The target is Replication factor A protein 3 from Euplotes crassus.

Target sequence: MSEEASRELFTPVLKEHLNDFSSSNVIFVGKVKSNDGRTLTLTDSNEDEVSITDFNGDSNITGFVEIRGVSSSDSSIEFKDITQYNSDFNLNQYEDMLKYGHKMNKDCLLP

Starting nanobody, numbered sequentially along the chain: QVQLQESGGGLVQPGGSLRLSCAASGTSLSRNLMGWYRQAPGKERELVASILSPEYIYYAESVEGRFTISRDNVKNTLYLQMNSLKPEDTAMYYCRDLSRNSWGQGTQVTVSS

Predicted structure:
């Protein structure tokens, strides 16, 4: 039995989906707004904020990041992992892909 | 056990084409968010293309119109068709199952005259 934490399934979401995925593993991509050492604040393309709690990654991270974590409110995610994206990442297009995926074929986004 | 294995990289002249393949075993790709990433030495990692379904695809601006991501559910394989290659496409290319955070080992693409 070797299906430990490295095989957890995560669902890509927008901020508007966080409450619907409460207590579930999610992937959120946003732009770093601030980092106080324990809380990383990201913004989406609408400049709405999502707080990443219990952050323990690089304290000087900036730009676009992918967060994996547990949705804990309509605007917060409990941190598990982070991946940095390139500085010219197109957040709007990525979000549009997810909006259409959730709207037109929700089964594609469920584990 | 989930394994992702890339193939299809190589040396090619500007304007040429390559098709990358990512064979998956131990899981089905059909419901997972899959992606191709690339990274050159000293550069940021870049999401090149990502696919949820044939209708819902992301492409980085630098490759849109030239690269095509697709998935073959029968072969359980992810593809990246790369046309009109440029020197700036030179990088190590990685296949990734984003939902499981699984990465392949990478395949090198080198575009030079």
């Amino acid at each position: 039995m070797s299906e430990e934490a490295s095989r957890e399934l995560f669902t890509p979401v927008l901020k508007e989906h966080l409450n619907d995925f409460s207590s579930s593993n999610v992937i959120f991509v946003g732009k770093v707004k601030s980092n106080d050492g324990r809380t990383l604040t990201l913004t989406d393309s609408n400049e709405d904020e999502v707080s990443i709690t219990d952050f323990n990654g690089d304290s000087n991270i900036t730009g676009f990041v992918e967060i994996r974590g547990v949705s804990s409110s309509d605007s917060s995610i409990e941190f598990k992992d982070i991946t940095q994206y390139n500085s010219d990442f197109n957040l709007n297009q990525y979000e549009d892909m997810l909006k259409y995926g959730h709207k037109m074929n929700k089964d594609c986004l469920l584990p | 056990q989930v394994q992702l294995q890339e193939s299809g990289g190589g040396l090619v002249q500007p304007g040429g084409s390559l098709r990358l393949s990512c064979a998956a075993s131990g899981t089905s790709l059909s419901r997972n968010l899959m992606g191709w990433y690339r990274q050159a030495p000293g550069k940021e990692r870049e999401l090149v293309a990502s696919i949820l379904s044939p209708e819902y695809i992301y492409y980085a601006e630098s490759v849109e119109g030239r690269f095509t991501i697709s998935r073959d559910n029968v072969k359980n394989t992810l593809y990246l068709q790369m046309n009109s290659l440029k020197p700036e496409d030179t990088a190590m290319y990685y296949c990734r199952d984003l939902s499981r955070n699984s990465w392949g080992q990478g395949t090198q693409v080198t575009v030079s005259s």

All statements about binding here come from scoring the interfaces of predicted structures, so neither structures nor outcomes are measured.

The first mutant is Y56→I + R100→W + N101→D. In the starting design, Y56 of CDR2 rests against the target's helical residues Y100, G101 and M104, while R100 and N101 of CDR3 touch target L9 and R68, respectively. Predicted binding is improved, and this mutant becomes the template for further mutation. I56 meets target M97, Y100 and K106, W100 spreads across the target's R7–L9 loop, and D101 forms a salt bridge with target R68 despite the target's nearby D81. The broader loop contact and new charge pair probably help, although the three contributions cannot be separated.

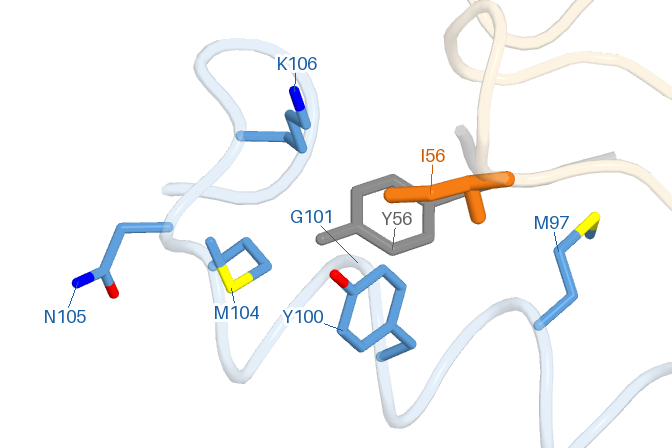
Y56→I beside target M97, Y100, M104 and K106, with the old side chain gray, the new one orange and target residues blue. Only one of the repeated predictions is pictured each time, with dashes for its possible hydrogen bonds; the text counts only contacts that most of the models share.

L52→T changes a CDR2 leucine that lies against target C108. The modelled interaction gets much weaker. T52 only grazes target M97 and L109, and binder I56 loses touch with target K106. Threonine is probably too short and polar for this largely nonpolar patch.

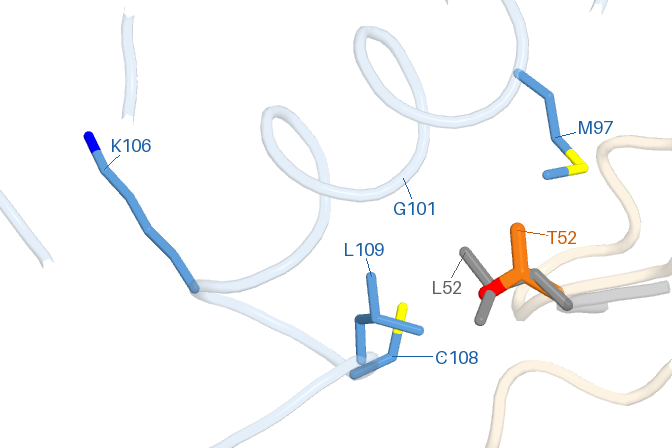
L52→T with target M97, C108 and L109.

In S50→W, the residue replaced is a small CDR2 serine touching target M97. Predicted affinity is lower. W50 reaches target Y85, F89, Y94 and M97, but binder L47 parts from target Y94, and binder I56 from target K106. The bulky ring seems to make its contacts at the expense of other binder residues.

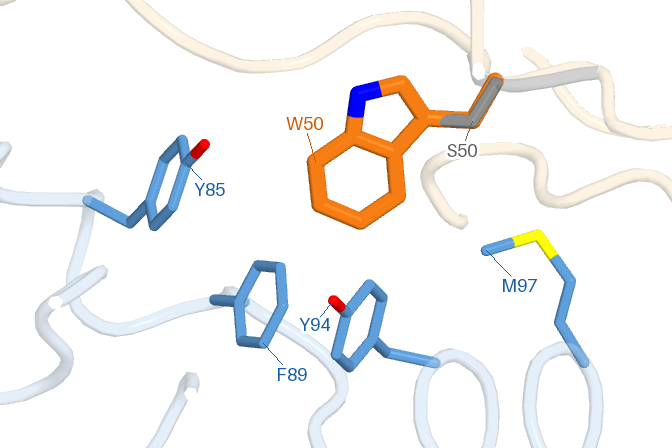
S50→W among target Y85, F89, Y94 and M97.

Next comes Y58→N + L98→F + D101→Y. In CDR2, Y58 lies against target F89, N90, Q93 and Y94 and hydrogen-bonds to the N90 backbone. In CDR3, the L98 backbone and the D101 carboxylate both hold target R68. Predicted binding is greatly reduced. The mutant cannot be placed reliably on the target, so its contacts cannot be read. Giving up both an embedded ring and a salt bridge is a plausible cause.

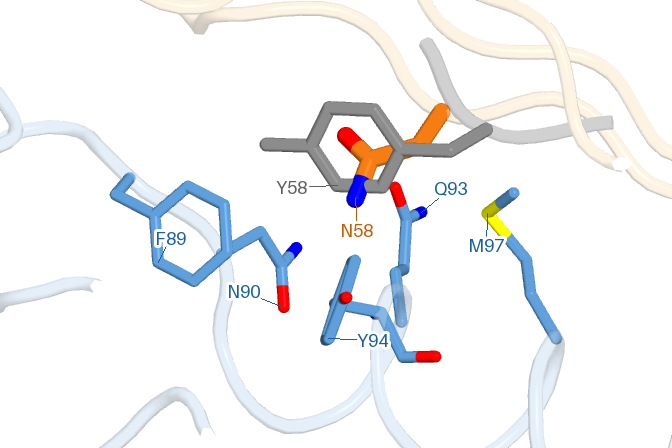
Y58→N with target F89, N90, Q93 and Y94.

Y58→E + L98→A + W100→R alters the same tyrosine and leucine, along with the tryptophan covering target R7, E8 and L9. This mutant is far inferior by the score. Again, no dependable binding geometry emerges. All three mutations remove aromatic or aliphatic surface, which may leave too little to seat the nanobody.

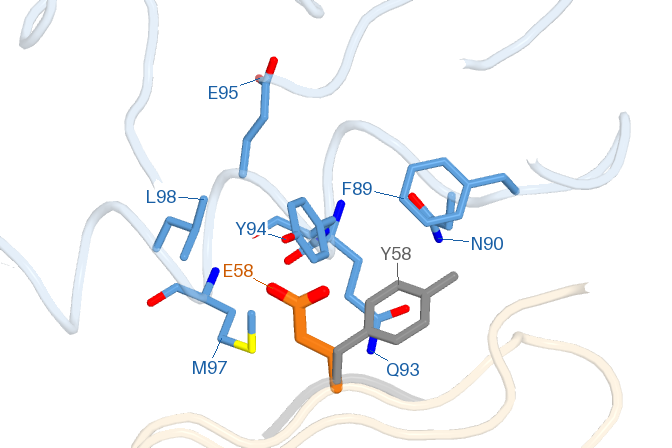
Y58→E, with the mutant laid onto the template's pose, near target F89, N90, Q93 and Y94.

I56→L exchanges one isomer for another at a position touching target M97, Y100 and K106. Predicted affinity is higher, and the mutant becomes the template. L56 itself keeps close contact only with target Y100, but binder L52 now meets target M97, and binder S102 hydrogen-bonds to target R7. Moving the side-chain branch away from the backbone may let CDR2 settle more comfortably.

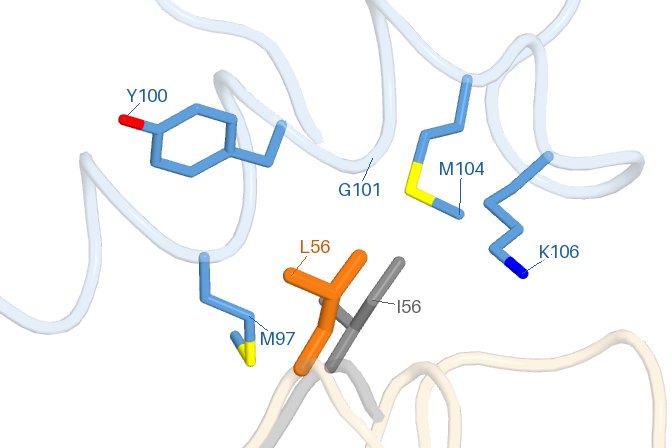
I56→L beside target M97, Y100 and K106.

I57→T + W100→R + D101→N restores two original CDR3 residues and changes an isoleucine that only brushes target Q93 and M97. In the template, W100 covers target R7–L9 and D101 pairs with target R68. The modelled interaction gets weaker. T57 remains peripheral, R100 touches only target L9, and N101 meets target R68 without a salt bridge. The nanobody also shifts, breaking the salt bridge from its E55 to target K106. This suggests that W100 and D101 are useful, though T57 may share the blame.

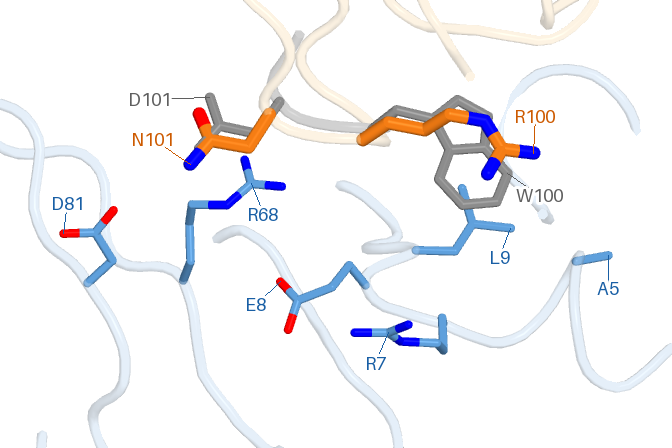
W100→R + D101→N with target R7, E8, L9, R68 and D81.

L33→Q replaces a CDR1 leucine nestled against target P12 and M97. Predicted binding is sharply reduced. Q33 gains a hydrogen bond to target Y94, but binder L52 and E55 both lose target K106, and binder S102 loses its bond to target R7. A polar bond appears to be poor compensation for hydrophobic contact here.

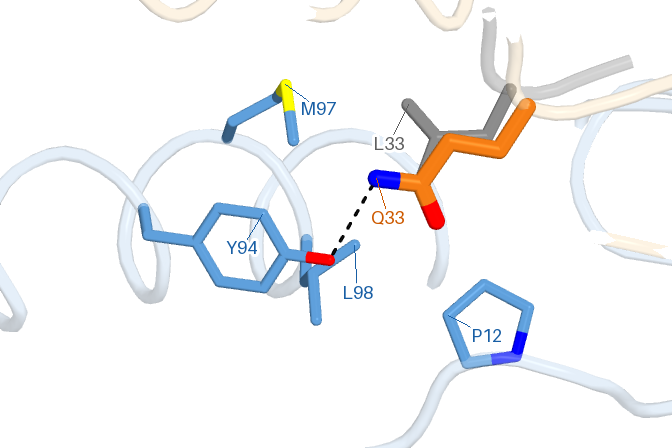
L33→Q near target P12, Y94 and M97.

R31→S + N32→S + S50→L spans CDR1 and CDR2. R31 forms a salt bridge with target D107, while N32 and S50 make only glancing contact with target C108 and M97, respectively. The mutant is superior by the score and becomes the template. Both new serines merely skim target C108, whereas L50 fits against target Y94 and M97. Framework L47 trades target Y94 for F89 and gains a backbone hydrogen bond to target N86. Leucine plausibly fills a space too tight for tryptophan, although its effect is not isolated.

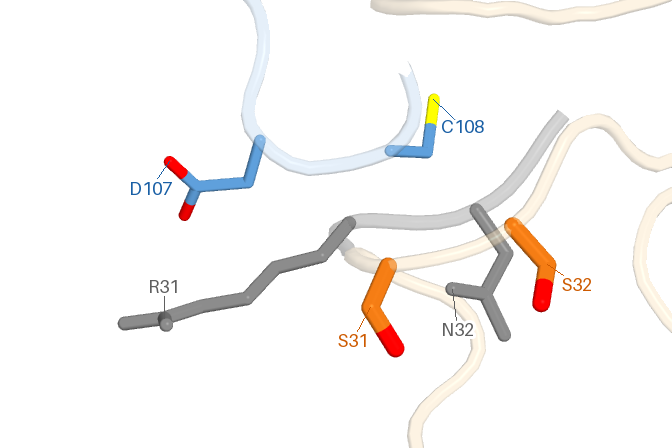
R31→S + N32→S beside target D107 and C108.

In S53→G + Y58→K + S99→R, the outgoing S53 touches target K106, Y58 occupies the site around target F89 and Y94, and S99 shares a backbone hydrogen bond with target F10. Predicted affinity is much lower. The nanobody docks differently, with G53 faintly touching target F10 and P12, K58 against target M104, and R99 paired with target E66. The mutations probably undermine the original arrangement, and the new salt bridge does not make up for it.

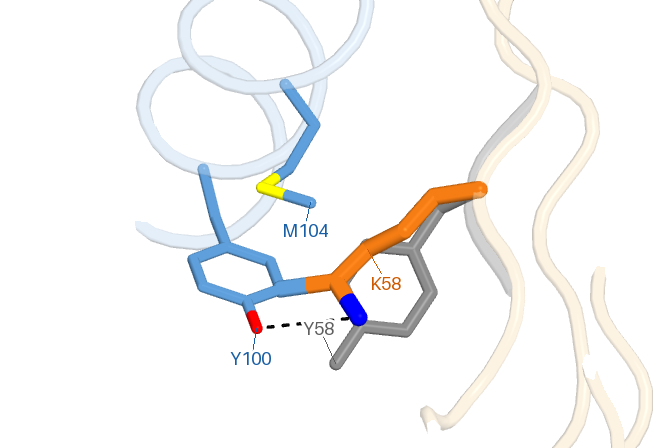
Y58→K, with the template laid onto the new pose, near target Y100 and M104.

S31→R returns arginine to a position where serine lightly touches target C108. Predicted binding is essentially unchanged, and the template keeps S31. R31 only grazes target D107 and C108, without recovering its salt bridge. The earlier gain therefore more likely comes from S50→L or N32→S.

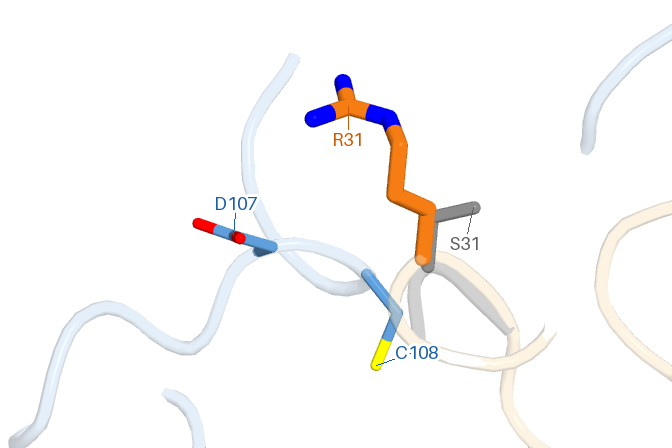
S31→R beside target D107 and C108.

L52→G + L56→V + I57→A shortens three CDR2 residues. L52 contacts target M97, C108 and L109, L56 contacts target Y100 and K106, and I57 sits at the edge of the interface. The modelled interaction becomes far weaker. G52 retains only a trace of contact with target M97, V56 meets target M97 and Y100, and A57 stays peripheral. Binder P54 now leans on target Y100 and M104. Loss of the L52 side chain is the likeliest cause, given the result of L52→T.

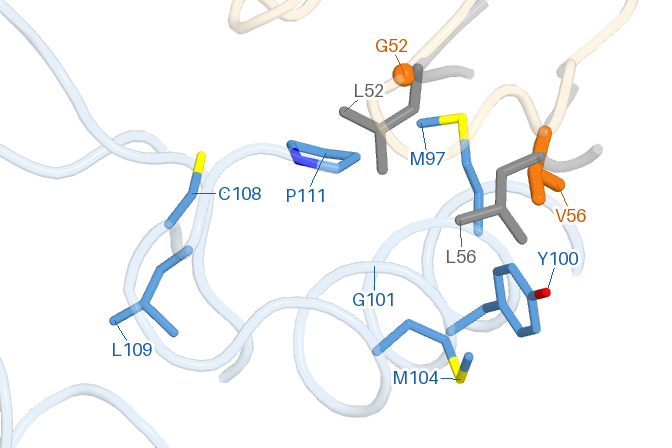
L52→G + L56→V with target M97, Y100, C108 and L109.

L52→F + L98→Y + S99→K enlarges that same leucine and two CDR3 residues whose backbones bond to target R68 and F10. By the score, the mutant is far inferior. F52 adds target G101 and N105 to the leucine's contacts, and K99 keeps its backbone bond. Y98 touches target I27 but loses the bond to target R68, and binder L47 loses its bond to target N86. The added bulk may push the backbones out of alignment, though no single mutation can be blamed.

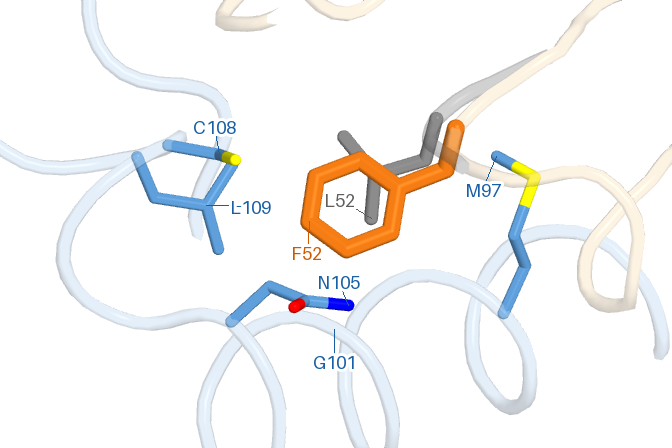
L52→F among target M97, G101, N105, C108 and L109.

G26→N + Y58→V + L98→W involves a CDR1 glycine with no lasting target contact, the tyrosine bonded to target N90, and the leucine bonded to target R68. Predicted binding is strongly reduced. N26 stays out of the interface. W98 keeps the backbone bond and reaches widely, to target P12, I27, V29, E66, Y85 and Y94. V58, however, touches only target Q93 and M97, and binder Y59 loses its backbone bond to target Q93. The missing tyrosine may outweigh the added surface, or the tryptophan may itself crowd the interface.

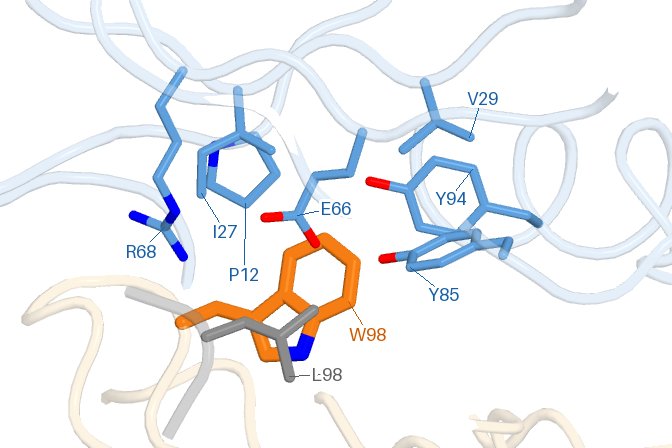
L98→W among target P12, I27, V29, E66, R68, Y85 and Y94.

L33→R + Y58→V + R96→T changes a residue in each CDR. L33 touches target P12 and M97, Y58 lies by target F89 and Y94, and R96 forms a salt bridge with target E66. Predicted affinity is lower. The nanobody adopts another pose, in which R33 pairs with target E66 and hydrogen-bonds to target T83, V58 touches target M97, and T96 has no stable partner. The new arginine seems to take over the role of R96, perhaps offsetting part of the loss.

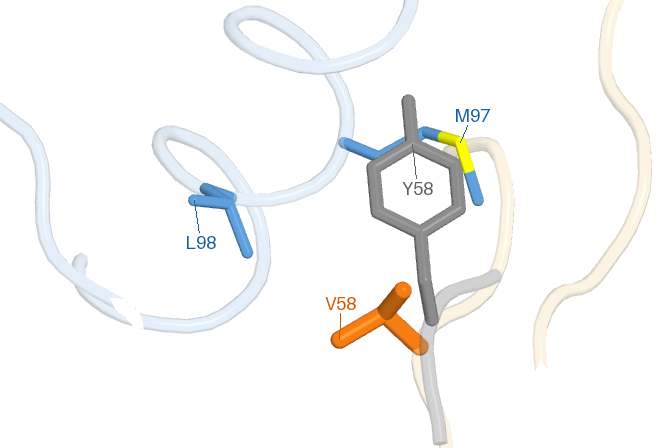
Y58→V, with the template laid onto the new pose, near target M97 and L98.

E55→D shortens the CDR2 acid that pairs with target K106. The modelled interaction is about as strong as before, and the template keeps E55. D55 scarcely reaches the lysine, which suggests that this salt bridge contributes little.

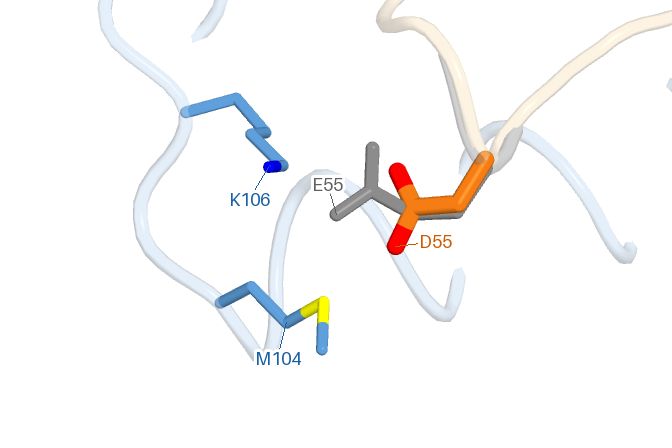
E55→D near target M104 and K106.

In S53→L + Y58→N + L98→M, the outgoing residues contact, in turn, target K106, the site around target F89 and Y94, and target R68. Predicted binding is greatly reduced. L53 makes no consistent contact, while M98 keeps the backbone bond and adds target I27. N58 still bonds to the target's N90 backbone and touches Q93, but misses F89 and Y94. The tyrosine's ring thus probably matters beyond its hydrogen bond, although the other mutations may contribute.

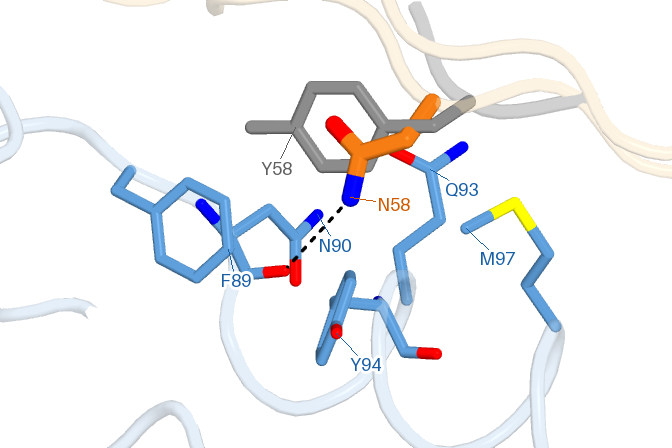
Y58→N with target F89, N90, Q93, Y94 and M97.

The best design is the template carrying R31→S + N32→S + S50→L + Y56→L + R100→W + N101→D. It is far superior to the starting nanobody by the score, and its interface is predicted with confidence.

Final sequence: QVQLQESGGGLVQPGGSLRLSCAASGTSLSSSLMGWYRQAPGKERELVALILSPELIYYAESVEGRFTISRDNVKNTLYLQMNSLKPEDTAMYYCRDLSWDSWGQGTQVTVSS

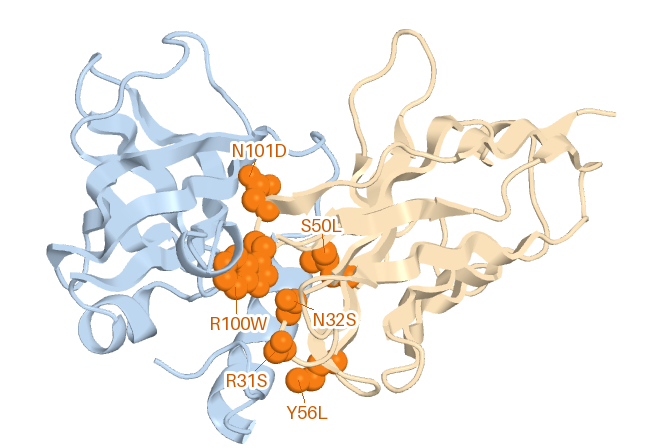
The final complex, with the target pale blue, the binder pale orange and side chains that differ from the start shown as orange spheres.

Against this target, the predictions favor medium-sized hydrophobic side chains on the helical face bearing Y94, M97 and Y100 and on the loop beyond it. Leucines at binder positions 33, 50, 52 and 56 supply them, with single mutations giving the clearest support for L33, L52 and L56. Binder Y58 is best kept against target F89 and Y94: every mutant lacking it has lower predicted affinity, though none changes it alone. In CDR3, the favored arrangement combines a broad aromatic residue at 100 over target R7–L9, an acid at 101 facing target R68, R96 facing target E66, and backbone hydrogen bonds from positions 98 and 99.

Binder positions 31 and 55 tolerate the exchanges tried, so their salt bridges appear dispensable. The predictions disfavor polar replacements at 33 and 52, tryptophan at 50, and combinations that add side-chain contacts while sacrificing backbone hydrogen bonds.